# Tuning a minibinder against a UspA domain loop

The binder covers a long loop on a UspA domain-containing protein from Microbacteriaceae, along with part of the following helix and a neighboring strand.

Target sequence: MEPGSIVVGHDGSAGADAALDVALDLAHGLGVPIAVVRTWSIFDAPNPAGFKFGYASSFPELATAVQKALIEDTATAAARHPDLRPQFREVRDVAEEALPRLATGARMLVMGSRGMGAVRSALLGSVSTSCVHRATCPVLIVPIHRA

Starting minibinder, 88 residues: SKKARRVRAFREIYEKLKKRVEKNPDPFSKFILEVYKEMGKLIIGGKPLTRERLKEILKKLNPDAPDKDINEFLDILLKDPELSKILQ

Co-folded model of the target and the binder:
Amino acid sequence: MEPGSIVVGHDGSAGADAALDVALDLAHGLGVPIAVVRTWSIFDAPNPAGFKFGYASSFPELATAVQKALIEDTATAAARHPDLRPQFREVRDVAEEALPRLATGARMLVMGSRGMGAVRSALLGSVSTSCVHRATCPVLIVPIHRA
Amino acid sequence: SKKARRVRAFREIYEKLKKRVEKNPDPFSKFILEVYKEMGKLIIGGKPLTRERLKEILKKLNPDAPDKDINEFLDILLKDPELSKILQ
């Protein structure tokens, strides 16, 4: 990743969509690069192309499926900023470890307050809590608005 | 206890997988759910998730798969970051 980039985590949740919108606006306004990062495990990877029930998929096919899903999930938001050319990165790791690590040297790390499986009563999910404690750059938490 | 924490962590992931399959029933999600169910029996029974036991699960769910394909997936599974959380 290019130093001074905005790094945004995107796990496919509505909170991630909100965080991405903010990150794209900031990257545009600051004139800095943006990287969109999705962490994954075999247990949350999307269906790889050509998968047959009962056959194992190789690691590159799963990584390709995650990359494709990340690009597809974010395409509409990215299209609103044609001047930006986001880098899309899939990382097979736990988000709590990977996001602070990948944000080293970043302008800021942007994320939603909660992820896909977060409890609504919690103010922050485990990932955002970890990033606030561990990241060495500014961390921007984009809240999920209550109705 | 350590066992109770592992079972709770397992149940959280299991419920997420089940909901994913219910909403988007694709072959890979269904396969992963079945693998996770079999792993759960070991975790609840207090048995370690050894390579040998995981290979037995994969063979059970893929009886016609070549050993090479089973071993490749087993290598991927054992290095999975979510599985590491359950093993600890």

The target loop displays the aromatic side chains F43, F51, F53 and Y55, with I42, D44 and N47 among them. The helix adds F59 and L62, and the strand adds R92.

Every structure and every effect on binding here comes from computation, not measurement. Each mutant is compared with the reference, the best design so far, and all substitutions are in the binder.

## 1. L17->Y/K85->F

L17, in helix 1, rests on the target's F43, while K85, in helix 5, grazes the target's V94.

Here is the call: predicted binding is down. The mutant has no reliable pose, and the reference stays. Two added aromatic rings may crowd this area, though either could be responsible.

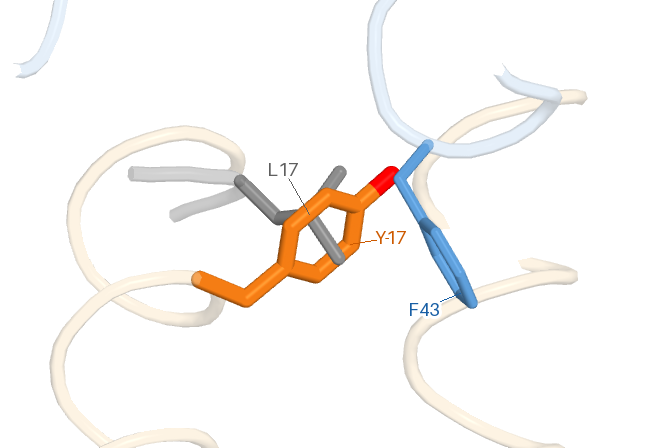
L17->Y beside the target's F43, with the old side chain gray, the new one orange and the target blue. Here and below, any dashes link polar atoms that lie close in one sampled model; a bond that most other predictions lack is treated as absent in the text.

## 2. F28->I/L83->N

F28, in helix 2, lies against the target's A45, N47, P48, F51 and L62, and its backbone hydrogen-bonds to N47. L83, in helix 5, brushes the target's F43.

Checked in silico, this looks like a downgrade, with no dependable placement. Isoleucine branches close to the backbone and may fit this broad patch poorly, while asparagine makes a greasy position polar.

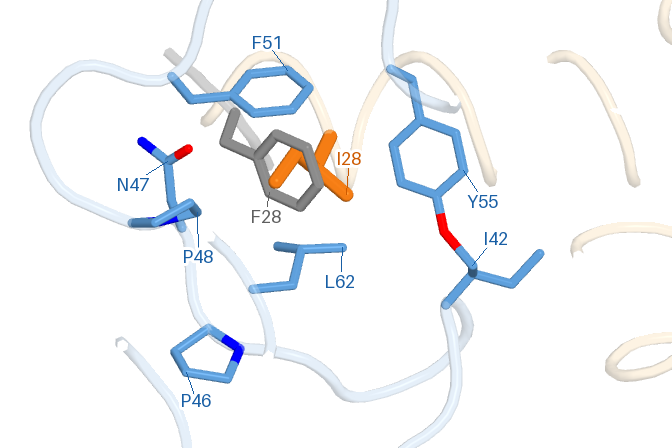
F28->I with target residues including N47, P48, F51 and L62.

## 3. P66->L/F73->L

The loop residue P66 leans on the target's Y55. F73, in helix 4, meets the target's I42 and A56.

The predicted binding outlook is negative, and the complex is uncertain. Losing proline may loosen the binder's loop, and leucine may cover too little of the surface under the ring.

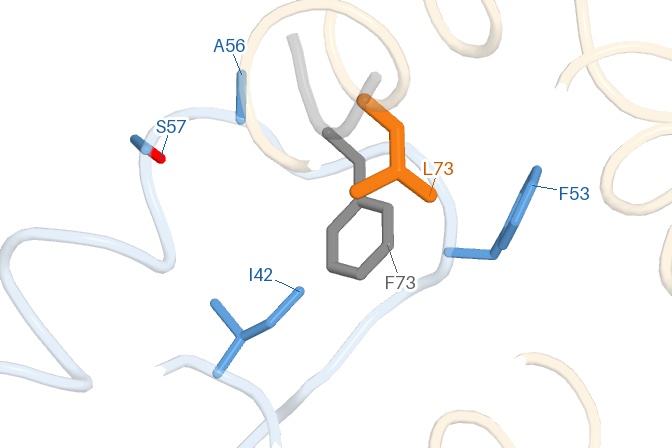
F73->L near the target's I42, F53 and A56.

## 4. L17->F/F31->W/M39->N/F73->I

L17 contacts the target's F43, which M39 in helix 2 only skims. F31, also in helix 2, sits on the target's F51 and F53, and F73 on its I42 and A56.

The computed call is weaker binding, without a trustworthy pose. Two side chains grow, one turns polar and F73 again loses its ring, so no single cause stands out.

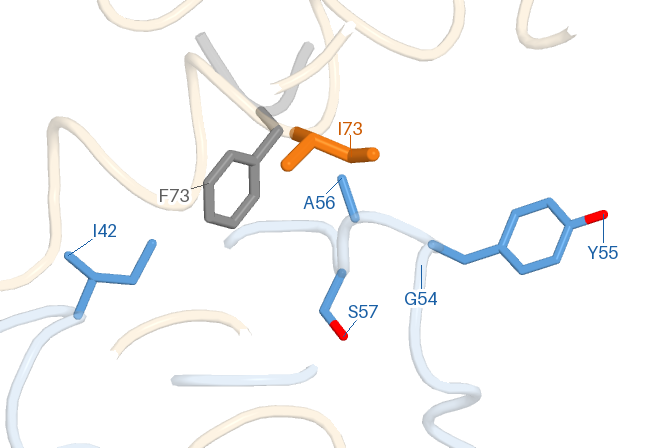
F73->I overlaid on the reference pose, near the target's I42, Y55 and A56.

## 5. F28->N/D80->N

F28 covers the patch around the target's N47 and F51. D80, in the loop after helix 4, nestles against the target's S41, I42 and F43, hydrogen-bonds to the I42 backbone and forms a salt bridge with R92.

In silico, this pair looks like a step back, and its position on the target is unresolved. Asparagine plausibly costs hydrophobic packing at 28, and it lacks the charge for a salt bridge at 80.

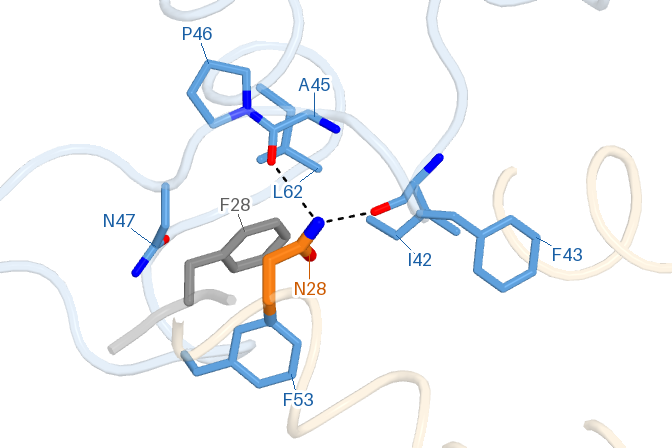
F28->N among target residues including A45, N47, F53 and L62.

## 6. R20->N/K30->R/I76->V/D80->E

R20, in helix 1, hydrogen-bonds to the backbone of the target's A45, while K30 in helix 2 has no lasting contact. I76, in helix 4, touches the target's S58 and F59 and bonds through its backbone to R92, also the partner of D80.

The modelled outlook is negative, with no firm pose. Asparagine may be too short to replace R20. Glutamate keeps the charge at 80, but its extra length could misalign the polar contacts.

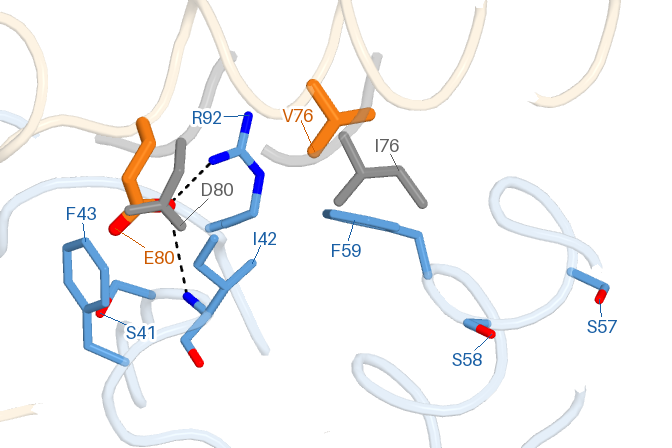
D80->E and I76->V near the target's S41, I42, F59 and R92.

## 7. F31->I/A65->V

F31 spans the target's F51 and F53. A65, in a binder loop, just reaches the target's G54.

Here is the call: predicted binding is up, and this mutant becomes the reference. I31 keeps only the F53 contact, while V65 settles on G54 and Y55. The binder's V35 and L58 also reach F53, and its D26 gains a hydrogen bond to the target's N47. A smaller residue at 31 may let neighbors close around F53, although valine's added surface could matter as much.

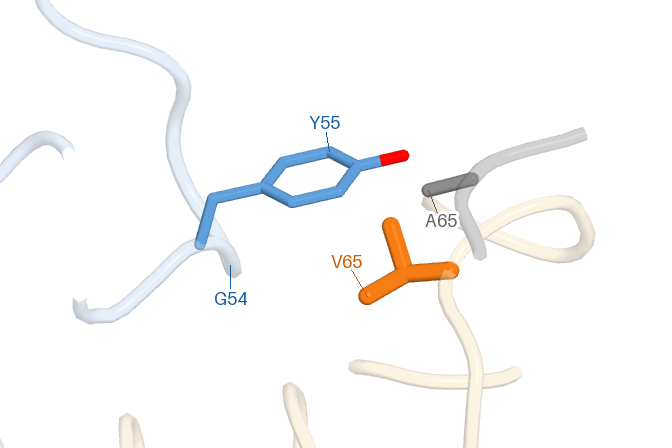
A65->V beside the target's G54 and Y55.

## 8. R20->F/F28->W/F73->Q/K79->D

R20 bonds to the target's A45 backbone, and F28 contacts its N47, F51 and L62. F73 now lies along the target's F51, F53, G54 and Y55. K79, in helix 4, grazes the target's R92.

Checked in silico, this looks like a major downgrade, with no credible pose. Phenylalanine cannot make arginine's side-chain hydrogen bond, tryptophan may be too bulky, and glutamine probably suits the aromatic patch poorly.

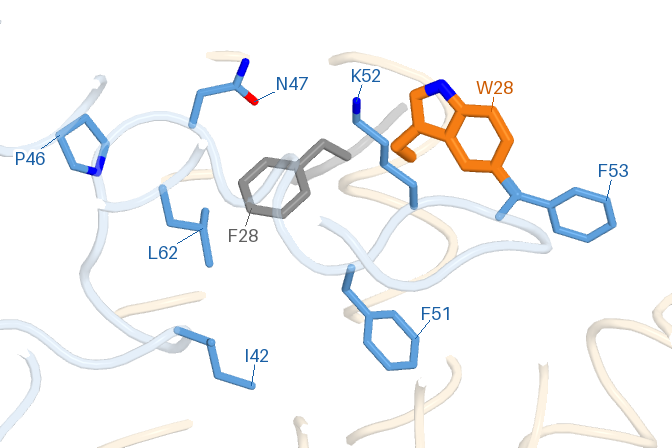
F28->W with target residues including N47, F51, F53 and L62.

## 9. Y36->L/T50->N/E82->L/K85->R

Y36, in helix 2, rests on the target's F43. E82, in helix 5, touches the target's S41 and F43 and sits near its D44, another negative charge. Neither T50, in a loop, nor K85 holds a steady contact.

The predicted outlook is positive, and all four substitutions are carried forward. L36 and L82 retain their predecessors' packing, R85 reaches the target's V94, and N50 stays off the interface. R20 adds a bond to the target's D44 backbone, while L17 leaves F43 and D80 stops packing on I42.

Leucine at 82 removes a likely repulsion and offers F43 a nonpolar neighbor. That is a plausible explanation, but the change is never tested alone.

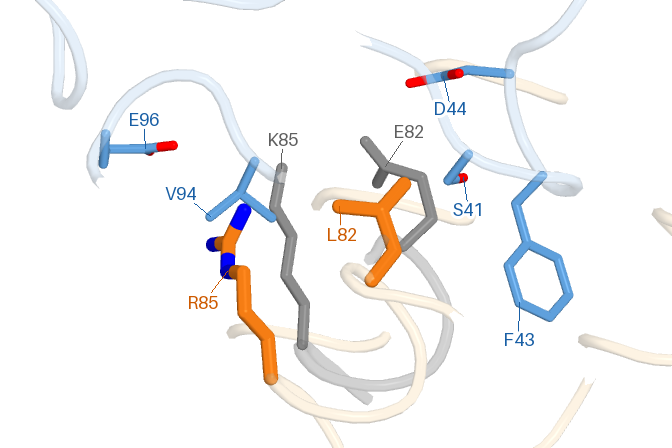
E82->L and K85->R near the target's S41, F43, D44 and V94.

## 10. V35->I/P81->V

V35, in helix 2, contacts the target's F53. The loop residue P81 fits against the target's S41, R92 and D93.

The computed call is sharply weaker binding, and the pose is unreliable. Proline may hold its neighbor D80 in position, or one extra carbon at 35 may overfill the space beside F53.

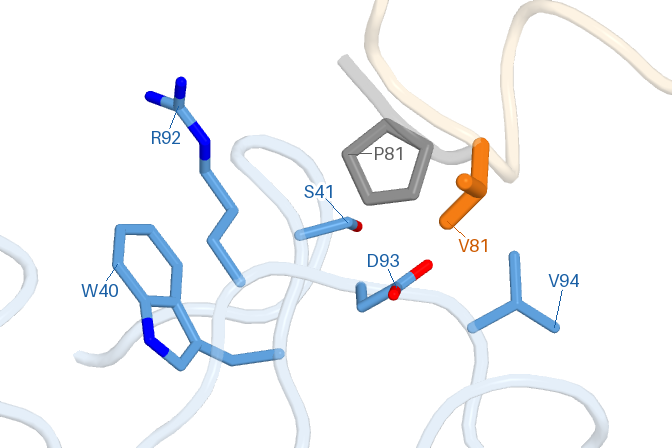
P81->V near the target's S41, R92, D93 and V94.

## 11. E12->I/L77->A

E12, in helix 1, has no consistent target contact. L77, in helix 4, leans on the target's F43.

In silico, this looks like a big step back, with no convincing complex. Alanine probably leaves a hydrophobic gap at 77, though an effect of I12 on the binder's fold cannot be excluded.

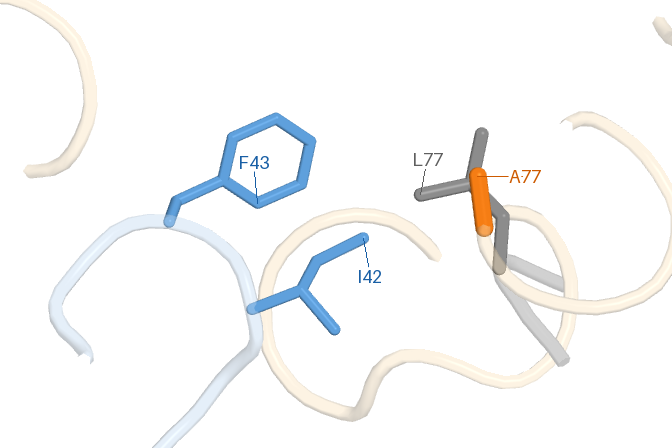
L77->A beside the target's I42 and F43.

## 12. F28->L/N62->M

F28 now touches the target's N47, F51 and F53. The binder's N62, in a loop, only skims F53.

The modelled outlook is positive, making this the new reference. L28 keeps all three partners, so the ring appears dispensable. M62 lies on the target's F53 and G54, where a flexible nonpolar chain plausibly suits better than an amide. F73 picks up the target's Y55, and I31 slips off F53.

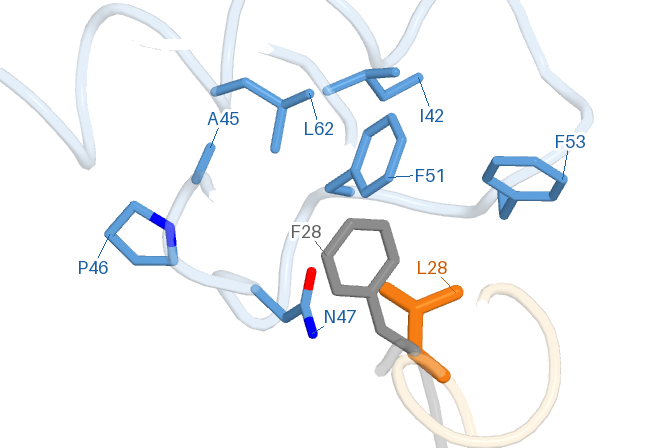
F28->L with target residues including N47, F51 and F53.

## 13. R20->E/L36->W

R20 rests against the target's D44 and hydrogen-bonds to the backbone of D44 and A45. L36 contacts the target's F43.

Here is the call: predicted binding is far down, with no secure pose. Glutamate cannot donate those bonds and would bring a negative charge toward D44. Tryptophan may also be too large beside F43.

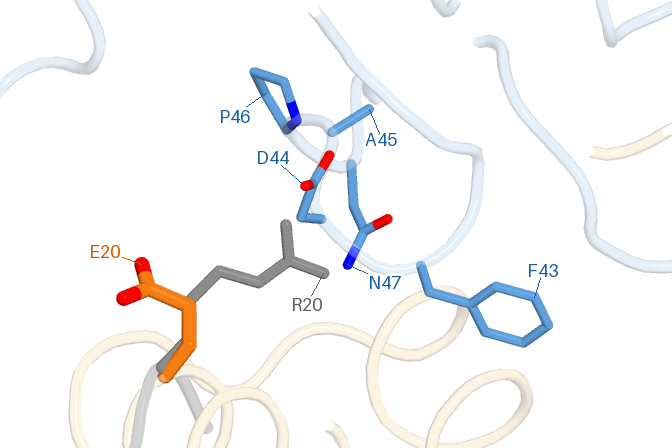
R20->E overlaid on the reference pose, near the target's F43, D44 and A45.

## 14. S29->A/I43->M/I70->T/I76->G

In helix 2, S29 hydrogen-bonds to the target's N47, and the binder's I43 has no stable contact. In helix 4, I70 brushes the target's G54, while I76 touches its A56 and F59 and makes a backbone bond to R92.

Checked in silico, this looks like an upgrade, and it becomes the reference. A29 and M43 make no steady contact, T70 still brushes G54, and G76 keeps only the R92 bond. R20 trades the target's D44 backbone for that of F43, D26 packs against N47, and I31 returns to F53. The binder's L58 leaves F53, and F73 leaves F51.

These contacts do not readily explain the gain. Glycine might let helix 4 sit closer.

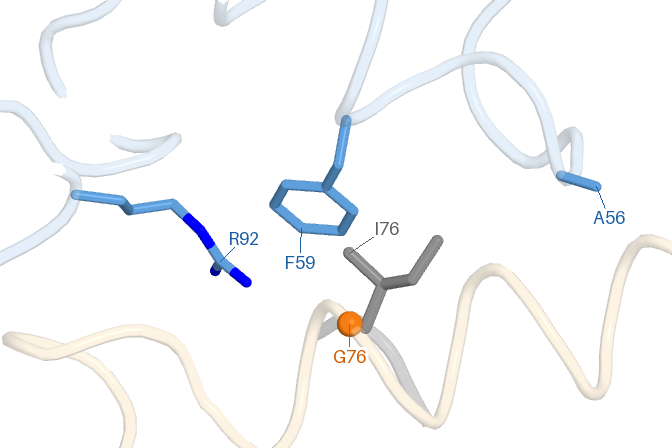
I76->G near the target's A56, F59 and R92.

## 15. R20->Y/L28->V/L36->R/F73->I

R20 bonds to the backbone of the target's F43 and A45. L28 contacts the target's N47, F51 and F53, and L36 its F43. F73 fits among the target's I42, F53, G54, S58 and F59.

The predicted outlook is strongly negative, with no reliable placement. Valine and isoleucine may underfill their sites, arginine puts charge in a greasy spot, and tyrosine is unlikely to reproduce both R20 bonds.

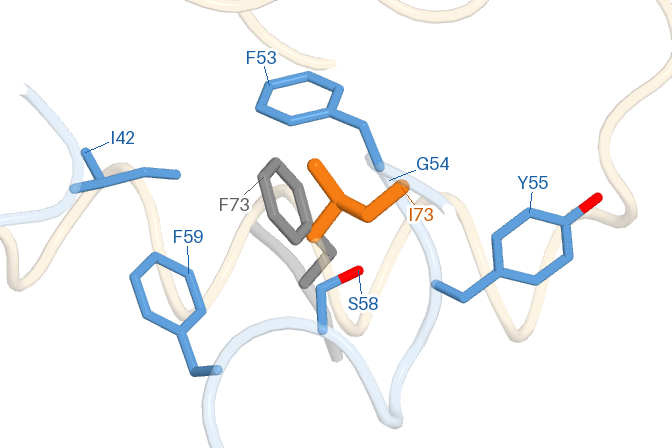
F73->I overlaid on the reference pose, among the target's I42, F53, S58 and F59.

## 16. D26->E/P27->S/I32->L/L77->I

The loop residue D26 rests on the target's N47, which P27 grazes from the start of helix 2. Further along that helix, I32 touches the target's I42, F43 and F53. L77 meets its I42 and F59.

The computed call is much weaker binding. E26 loses N47, S27 still grazes it, L32 loses F53, and I77 only skims its partners. L28 gains the target's I42, but V35, M62 and V65 lose its F53, G54 and Y55, respectively. Leucine and isoleucine differ only in branching, so the loosened packing suggests that shape matters, though the changes at 26 and 27 may contribute.

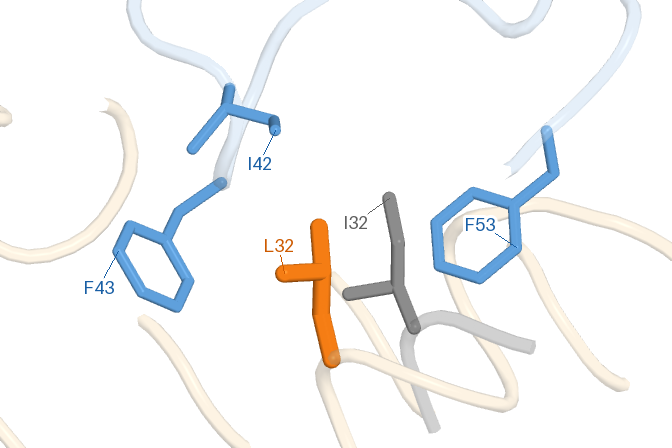
I32->L beside the target's I42, F43 and F53.

## 17. L36->Y/E72->R/L77->T/P81->L

L36 sits on the target's F43, and E72 in helix 4 on its A56. L77 contacts the target's I42 and F59, and P81 its S41, R92, D93 and V94.

In silico, this looks like a steep downgrade, and the pose is uncertain. Earlier references accommodate tyrosine at 36, so suspicion falls more on the small, polar T77, the lost proline or the charge reversal at 72.

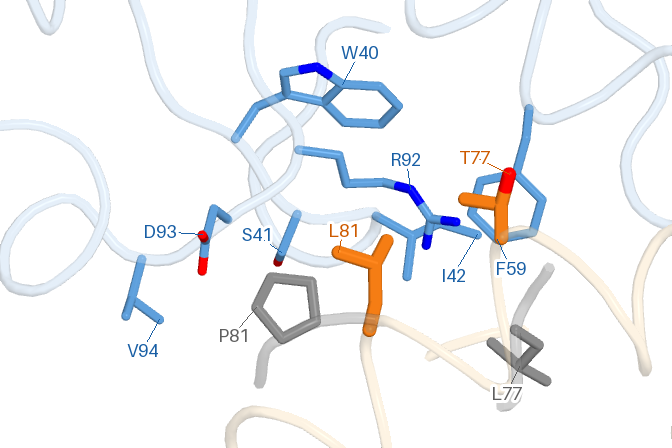
P81->L and L77->T overlaid on the reference pose, near the target's S41, I42, F59 and R92.

## 18. D26->G/F73->W/L77->Y/D80->N

D26 touches the target's N47. F73 and L77 share its I42 and F59, and D80 bonds to its I42 backbone and pairs with R92.

The modelled outlook is strongly negative, without a dependable pose. Two larger aromatics may jam the shared site, while N80 gives up the salt bridge and G26 has no side chain to offer N47.

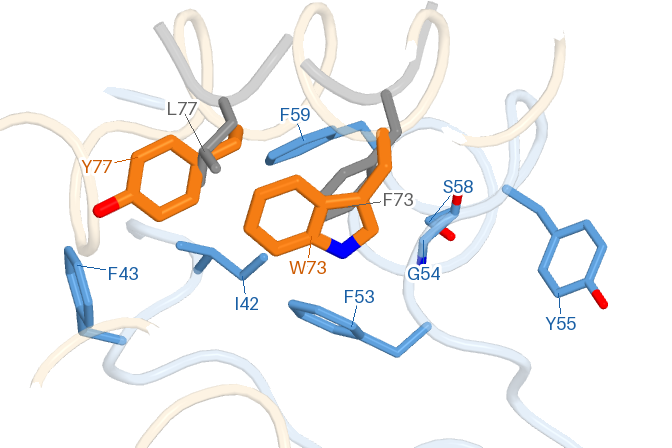
F73->W and L77->Y overlaid on the reference pose, near the target's I42, F53 and F59.

## What this target wants

The best design is mutant 14, which also carries the substitutions of mutants 7, 9 and 12. Its predicted binding is far better than that of the start, and its modelled interface is confident.

Final sequence: SKKARRVRAFREIYEKLKKRVEKNPDPLAKIILEVLKEMGKLMIGGKPLNRERLKEILKKLMPDVPDKDTNEFLDGLLKDPLLSRILQ

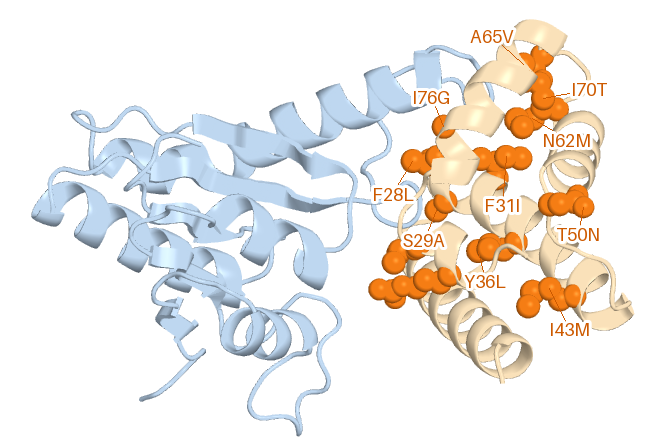
The final complex, with the target pale blue, the binder pale orange and side chains that differ from the start as orange spheres.

The predictions favor medium-sized aliphatic side chains around the target's exposed rings. The binder's L28, I31, I32, V35 and M62 surround F53, and V65 meets Y55. Its I13, I32, L36, L82 and L83 gather around F43. F73 and L77 cover the target's I42 and F59, and every mutant replacing either is predicted to bind worse.

They also favor keeping the polar anchors: R20 for the target's loop backbone, and D80 for its I42 backbone and R92, with the rigid P81 alongside. Position 76 bonds to R92 through its backbone and appears to need no side chain.

The modelled results argue against bulkier rings in the packed positions, small or polar residues at 73 and 77, and negative charge near the target's D44. Because every mutant combines substitutions, these preferences remain inferences from the overall pattern.